Designing a minibinder for Psychromonas bacteriohemerythrin

The target is bacteriohemerythrin from Psychromonas.

Target sequence: MKPFNSAVKVDLVPWDEEYNIGIALIDEQHKKLMAVVNELINAVNEDLKNEVILSCFDKLYDYTIYHFKSEEQYFFSLDKADTELHKLQHKHFIEQLDNVKQSLKTDDVSNELLWYLTDWLLIHIQHDDKKFLNKYPKNSV

Starting binder sequence: MTKREEAEEVLEEAEELVDEMDNPYFQELFDNLLELFDAAEDKGPDRFWDDVLFDARQFLRFLERRQRR

The predicted pose of the binder on its target:
Amino acid sequence: MKPFNSAVKVDLVPWDEEYNIGIALIDEQHKKLMAVVNELINAVNEDLKNEVILSCFDKLYDYTIYHFKSEEQYFFSLDKADTELHKLQHKHFIEQLDNVKQSLKTDDVSNELLWYLTDWLLIHIQHDDKKFLNKYPKNSV
Amino acid sequence: MTKREEAEEVLEEAEELVDEMDNPYFQELFDNLLELFDAAEDKGPDRFWDDVLFDARQFLRFLERRQRR
């Protein structure tokens, strides 16, 4: 079955202050990560050369690893067991990025997988503020 | 219904679609969700089931969109 996604443009996702979780380091990294995702989205939407798309993907890959390490270190100080589970989510995500990088050279199915992974990442970033709000209840449980 | 039970139902539905699609990348994504489910069951605080359910639902929606087109 042919992938549908090759004909569909993906909208850029602008930063919204509601995404801030109140941790300066993490908020800066989230902003940068979304900017890198938007660069990749734009490169694919504009049908740029594969070299450019792979370069954008490599930036995303490297920054995601860097960001996940920072996030894990911070969350470990809050809840060790929860952090070990989030490390597993992060590990799985990085493995799938590796798979996509190999596939980007060869077929259109990889584009649909790429969009799934970027969508997951963007939503995951937006959900981090909810996790902190839950650990930081307004004088109630 | 508990969040664990909801996640299990979503994953069962996703499994049916993954089997039909016969795509090794989708199979690996599904296997990763099963590993996360098992880890949550063994180690997880109850609140982690929200994350598992969210990821499973996001994956199921992805599979459903691909199936239609």

All structures and outcomes described here are computed predictions, and none comes from a laboratory measurement.

1. The variant A40->L/F54->Y ranks far worse than the starting design. In the starting binder, A40 on helix 2 makes no steady contact with the target, while F54 on helix 3 rests against the target's I123 and H127. Leucine adds bulk and tyrosine adds a polar hydroxyl. The variant has no reliable binding pose, so neither substitution can be singled out, and the starting design is kept.

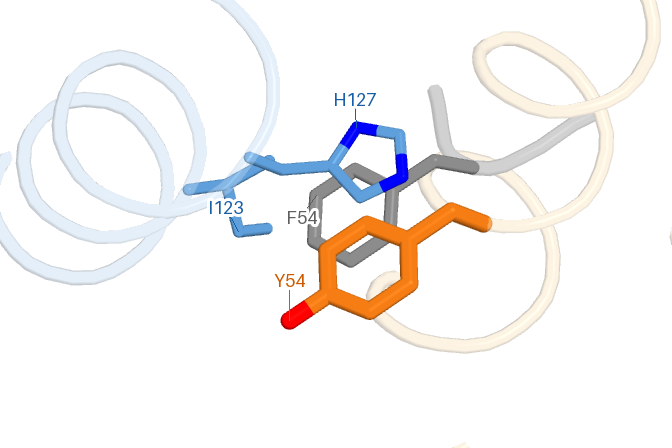
Binder substitution F54->Y beside target I123 and H127, with the old side chain gray, the new one orange and the target's residues blue. Dashes in these pictures mark polar contacts in a single prediction; the text follows the consensus of the predictions, so the two can differ.

2. Substituting A39->R/F48->M/R69->A is predicted to be severely damaging. Binder A39 on helix 2 only grazes target L85 and L88, F48 on helix 3 lies against L85, and the terminal R69 has no regular partner. A long, charged arginine may sit poorly beside these leucines, and methionine gives up a rigid ring, but no dependable pose remains to test either idea.

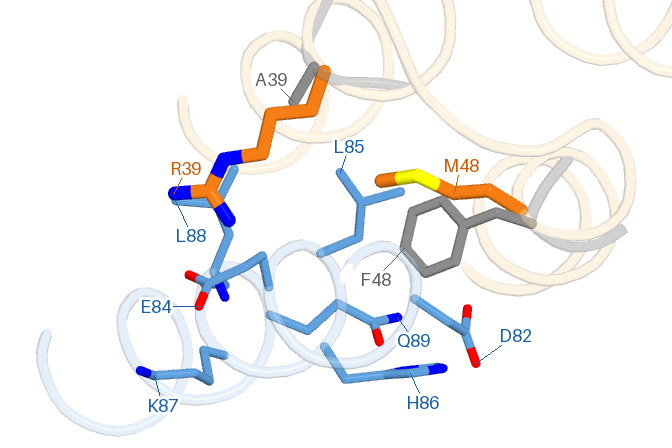
Binder F48->M and A39->R near target L85, L88 and Q89, with the variant laid onto the earlier design's pose.

3. With N32->E/D55->W, the binder ranks far below the starting design. Its N32 on helix 2 had leaned on target H92, and its D55 on helix 3 had hydrogen-bonded to target Q89. Glutamate brings negative charge near the target's E95, and tryptophan replaces a small hydrogen-bond acceptor with a bulky ring. Either could explain why the complex can no longer be modelled with confidence.

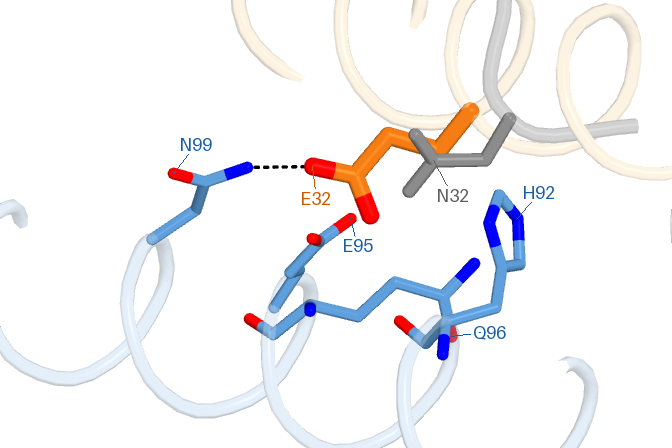
Binder N32->E with target H92, E95, Q96 and N99.

4. Y25->I/A40->E/R47->V is predicted to bind much more weakly. Binder Y25 on helix 2 had covered target N99, S103 and L113, and R47 on helix 3 had formed a salt bridge with target D79, despite lying near the like-charged K135. Isoleucine has less reach, valine cannot form a salt bridge, and glutamate adds charge at a position with no steady contact. The variant's placement is too uncertain to separate these effects.

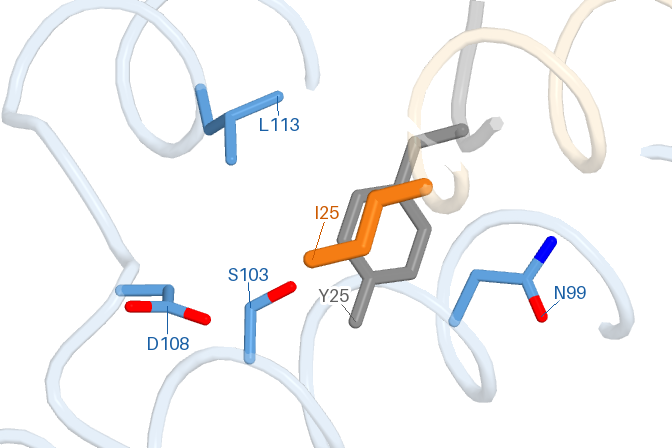
Binder Y25->I with target N99, S103 and L113.

5. The variant L29->H/F54->W/D55->A ranks worse and is set aside. On helix 2, binder L29 had touched target Q96 and Y116; histidine lies against Y116 and hydrogen-bonds to it, but leaves Q96. Tryptophan at 54 retains target I123 and H127 and extends to Q126 and K130, while alanine at 55 forfeits the hydrogen bond to Q89. The binder also shifts, with Y25 moving from target N99 toward Q96 and V100. The new contacts apparently do not repay the lost bond and the repositioning.

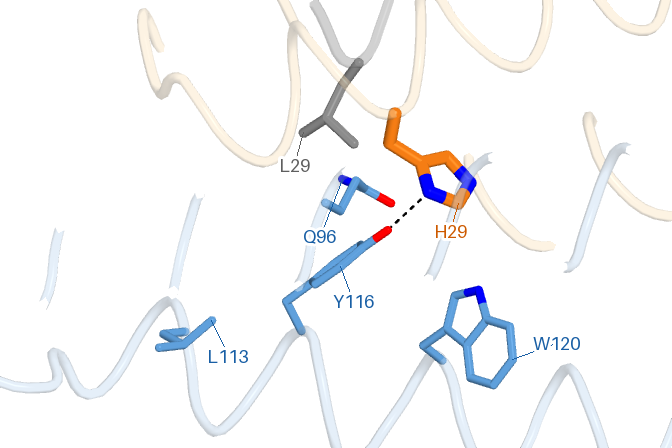
Binder L29->H among target Q96, L113, Y116 and W120.

6. The prediction for L29->K/Q58->K/F62->Y is a large loss of binding. All three binder positions had rested on target aromatics: L29 on Y116, Q58 of helix 3 on W120, and F62 of the same helix on Y116 and the neighbouring E112. Adding charges and a hydroxyl here may make the surface costlier to bury, although the variant yields no trustworthy pose.

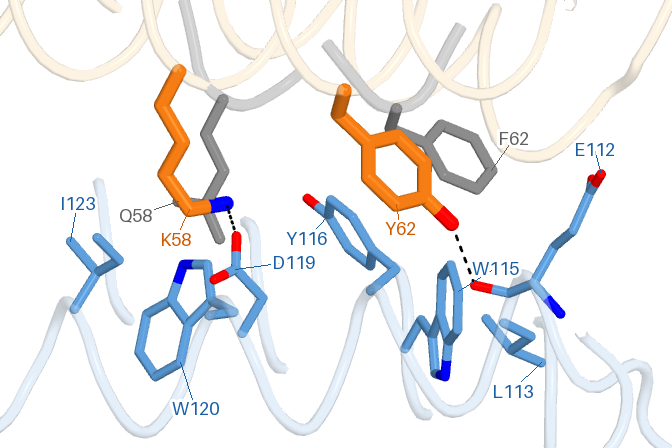
Binder Q58->K and F62->Y with target E112, Y116, D119 and W120.

7. E28->S/F48->R also ranks far worse than the starting design. Binder E28 on helix 2 had hydrogen-bonded to target N99 while sitting close to the like-charged E95. Serine removes that repulsion but may be too short to keep the bond, and arginine at 48 offers target L85 a charged group in place of a hydrophobic ring. The model cannot settle on a placement, leaving both explanations open.

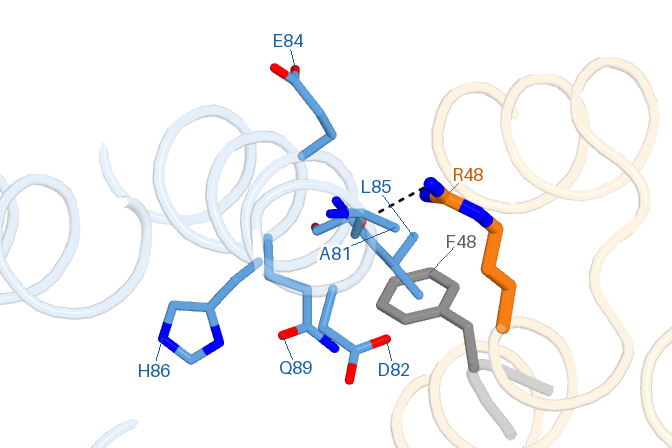
Binder F48->R near target D82, L85, H86 and Q89.

8. Introducing L36->F/K43->R/R66->Q is predicted to weaken binding greatly. Binder L36 on helix 2 had fitted against target L88 and Q89, where a wider ring might be crowded. Glutamine at 66, late in helix 3, cannot keep arginine's salt bridge to target E112. The substitution at 43 conserves charge at a position with no steady contact. No credible complex emerges to show which matters most.

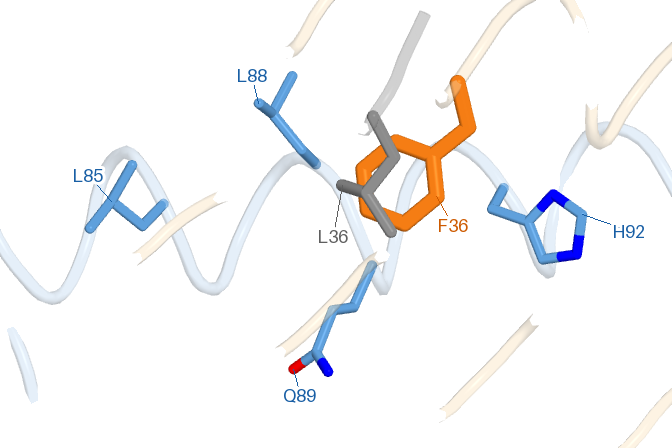
Binder L36->F with target L85, L88, Q89 and H92.

9. The variant F48->D/D51->S/R66->M ranks much worse. Serine at binder position 51, on helix 3, exchanges an unfavorable approach to target D82 for a hydrogen bond with D128. However, aspartate at 48 abandons target L85 and brings its own negative charge near D128, and methionine at 66 loses the salt bridge to E112. Binder D50 gains a salt bridge to target K131 as R47 loses its bridge to D79. Trading hydrophobic packing for repulsion at 48 is a plausible cause of the decline.

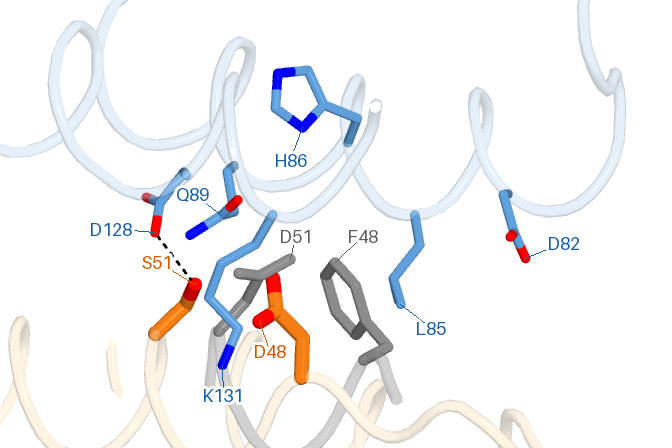
Binder D51->S and F48->D near target D82, L85, D128 and K131.

10. L36->R/F62->Y is predicted to be highly damaging, and no convincing pose is found. Arginine puts a charge where binder L36 had met target L88 and Q89, and tyrosine adds a hydroxyl to the ring that had met target E112 and Y116. F62->Y also appeared in variant 6, which casts suspicion on it, but it had companions both times.

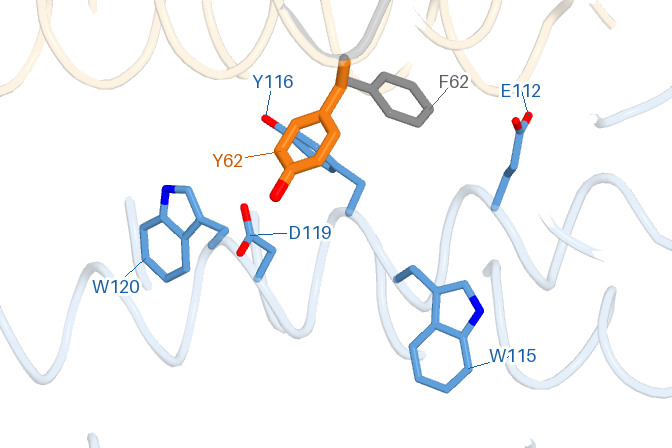
Binder F62->Y with target E112, W115 and Y116, the variant being laid onto the earlier design's pose.

11. Combining N32->Q/F48->D gives a variant that ranks far lower. Glutamine preserves the amide of binder N32, which had lain against target H92, but lengthens the side chain. Aspartate again strips away the ring that had covered target L85. The pose is unreliable, though the parallel with variant 9 suggests that an acid is unsuitable at 48.

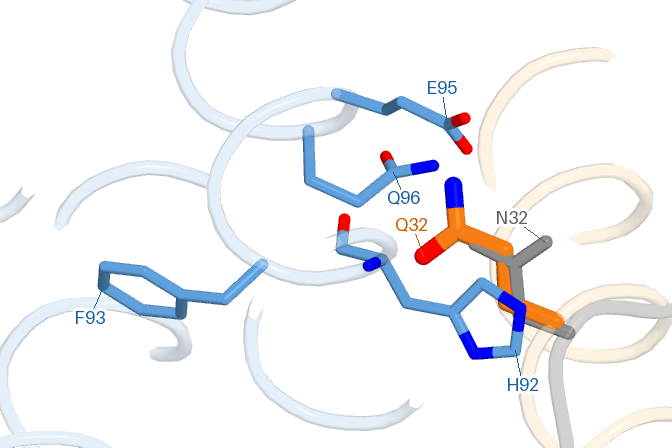
Binder N32->Q near target H92, E95 and Q96, with the variant laid onto the earlier design's pose.

12. The variant L36->Y/D51->E/F54->S is predicted to bind far more weakly. Tyrosine enlarges the binder side chain facing target L88 and Q89, glutamate retains the negative charge that had been close to target D82, and serine leaves little to cover target I123 and H127. Each is a possible liability, and there is no well-defined complex in which to compare them.

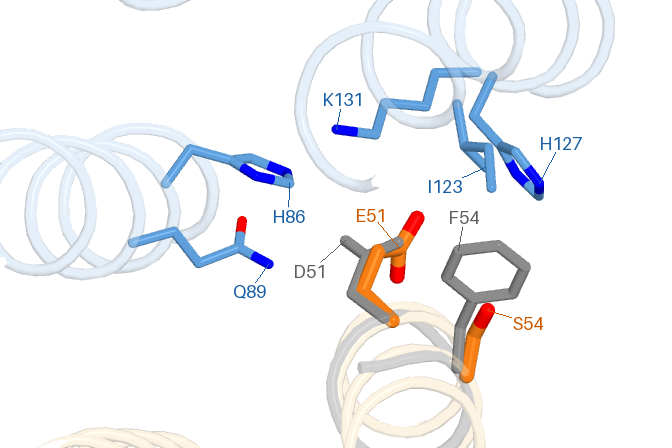
Binder D51->E and F54->S near target Q89, I123 and H127, with the variant laid onto the earlier design's pose.

13. E35->L/D55->R/F59->P ranks far worse, so the starting design remains the best design so far. Binder E35 on helix 2 had touched target L88 and hydrogen-bonded to H92, a bond that leucine cannot make. Arginine reverses the charge of the residue that had bonded to target Q89. Proline removes the ring of F59 from target Y116 and, lacking a backbone amide hydrogen, may distort helix 3. The binder has no assured position on the target.

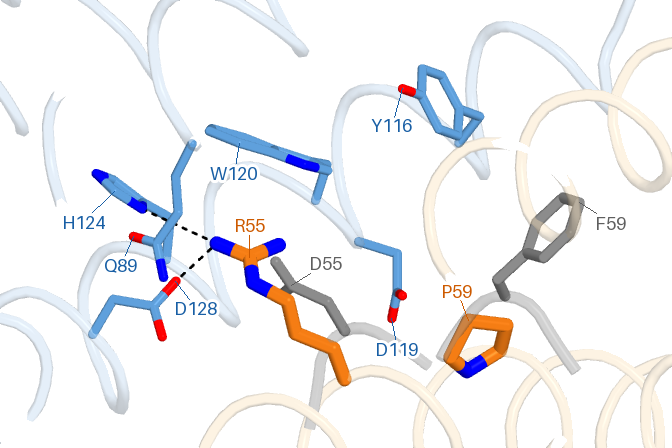
Binder D55->R and F59->P with target Q89, Y116 and W120.

14. The variant L29->F/F54->K ranks better and becomes the best design so far. Phenylalanine at binder position 29 keeps leucine's contacts with target Q96 and Y116 and also reaches L113 and L117. Lysine at 54 leaves target H127, but still lies along I123 and forms a salt bridge with D128. Elsewhere, binder F26 meets target L113 and D50 pairs with K131, while R47 loses D79. Fuller hydrophobic packing and the new charge pairs could each contribute to the gain.

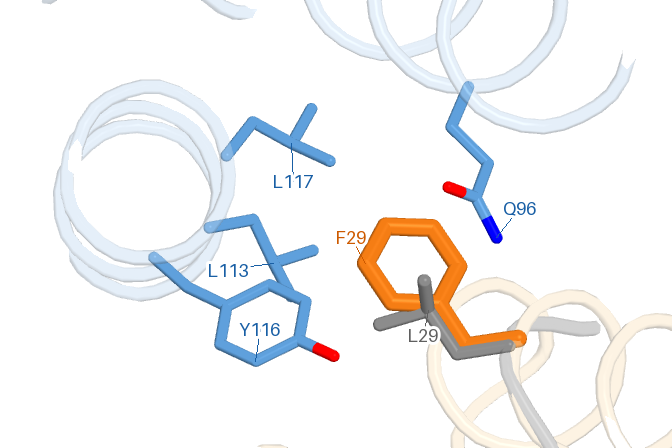
Binder L29->F among target Q96, L113, Y116 and L117.

15. Added to variant 14, Y25->M/Q58->M/R66->M is predicted to bind more tightly, and all three substitutions are carried forward. Methionine at binder position 58 gives up a hydrogen bond to target D119 but lies across D119, W120 and I123. M25 keeps target N99 and releases L113, and M66 trades target V109 and the E112 salt bridge for contact with S110. Binder N32 gains a hydrogen bond to target E95, while F26 and F29 withdraw from L113, and F29 from L117 too. A flexible, nonpolar chain over W120 and I123 is a reasonable explanation, though it is not tested alone. R66->M also occurred in variant 9, so that substitution need not have caused the loss there.

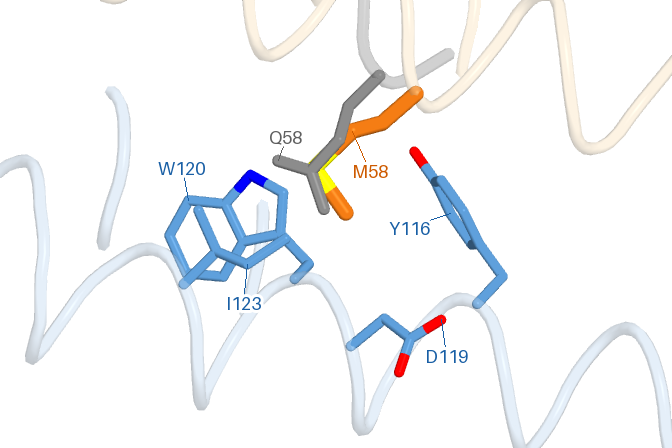
Binder Q58->M with target Y116, D119, W120 and I123.

16. P45->R/R61->S is predicted to be tolerated, ranking about level with variant 15, which is retained. Binder P45, in the loop before helix 3, had touched target D82. Arginine keeps that contact and forms salt bridges with D79 and D82, while position 61 has no steady partner before or after. The bridges bring no evident net benefit, perhaps because water competes for exposed charges.

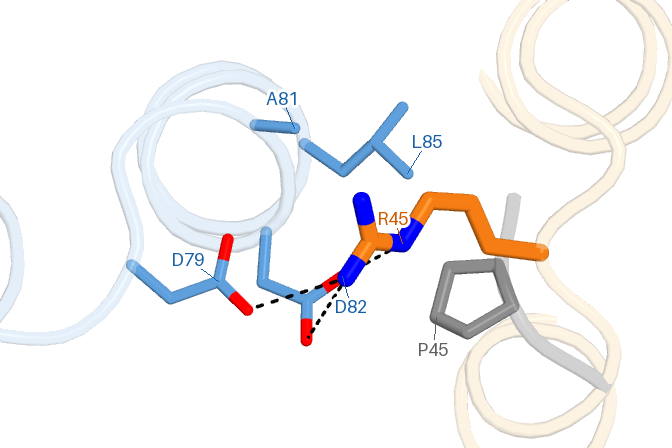
Binder P45->R with target D79, A81, D82 and L85.

17. With K54->L/R69->T, the ranking is essentially unchanged, and variant 15 stays in place. Leucine at binder position 54 still covers target I123 but cannot pair with D128. Threonine at the binder's end loses arginine's contact with target S6 and its salt bridge to E112. Both salt bridges therefore appear dispensable in this design, and packing on I123 may be the more useful role of position 54.

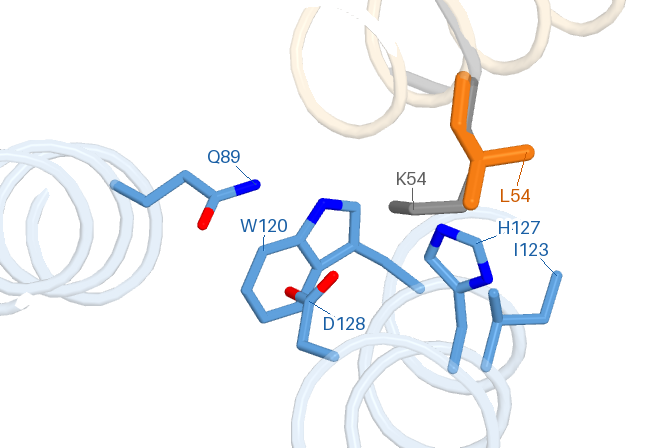
Binder K54->L with target W120, I123, H127 and D128.

18. The variant F29->W/L36->D ranks far worse than the best design so far. Tryptophan enlarges the binder ring that had rested on target Q96 and Y116, and aspartate places a short, charged side chain where leucine had met target L88 and Q89. Crowding or the cost of burying a charge could be responsible, but no secure pose is available to decide.

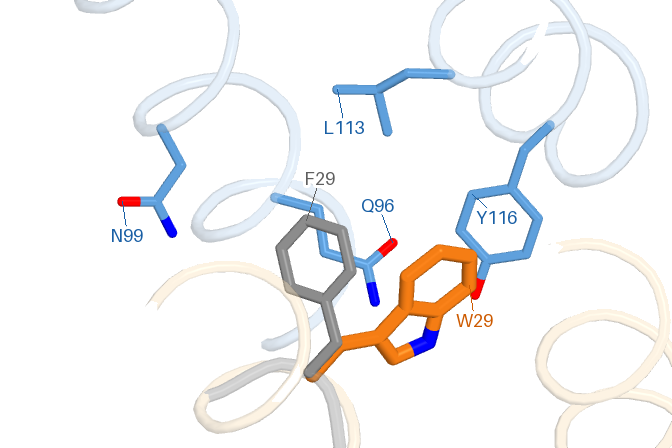
Binder F29->W near target Q96, L113 and Y116, with the variant laid onto the earlier design's pose.

19. M25->I/F29->Y is predicted to bind more weakly than variant 15. Isoleucine at binder position 25 touches target L113 instead of N99, tyrosine at 29 keeps Q96 and Y116, and binder M66 gains contact with target E112. Losing N99 or burying an unpaired hydroxyl may be costly, but these modest contact changes do not clearly explain the result.

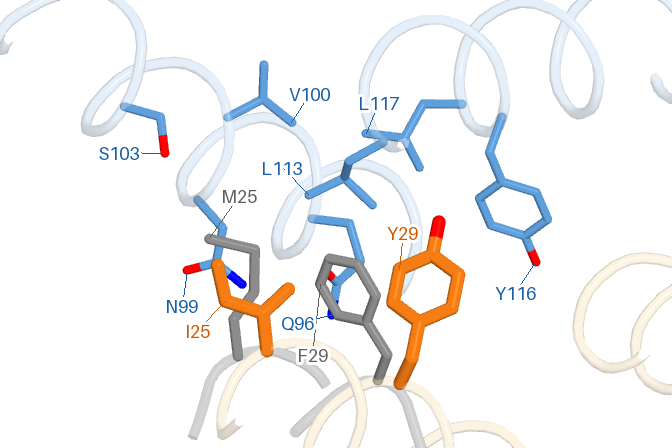
Binder F29->Y and M25->I with target Q96, N99, L113 and Y116.

The best design overall is variant 15, which carries Y25->M/L29->F/F54->K/Q58->M/R66->M. It ranks far better than the starting design, and its interface is predicted with confidence.

Final binder sequence: MTKREEAEEVLEEAEELVDEMDNPMFQEFFDNLLELFDAAEDKGPDRFWDDVLKDARMFLRFLERMQRR

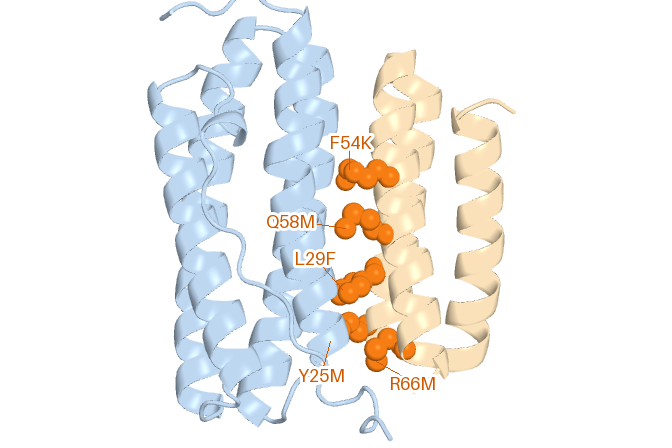
The whole final complex, with the target pale blue, the binder pale orange and the side chains that differ from the start shown as orange spheres.

The predictions favor a binder whose second and third helices present nonpolar side chains to two target patches. At the first, binder F29, F59 and F62 gather around target Y116, M58 covers W120 and I123, and position 54 reaches I123 with either lysine or leucine. At the second, binder L36 and F48 cover target L88, L85 and Q89. Methionines at 25 and 66 suit the margins, beside target N99 and S110. The favored design also keeps hydrogen bonds from binder E28 to target N99, N32 to E95, E35 to H92, and D55 to Q89 and W120. Salt bridges from binder positions 45, 54 and 69 appear optional.

The predictions argue against replacing binder L36 or F48, especially with charged residues, and against losing the small acidic side chain at 55. They prefer phenylalanine at 29 to the larger or more polar residues tried, and they discourage tyrosine at 62 and proline within helix 3. Because every variant combines substitutions, these preferences are inferences from patterns, and they are firmest where several variants agree.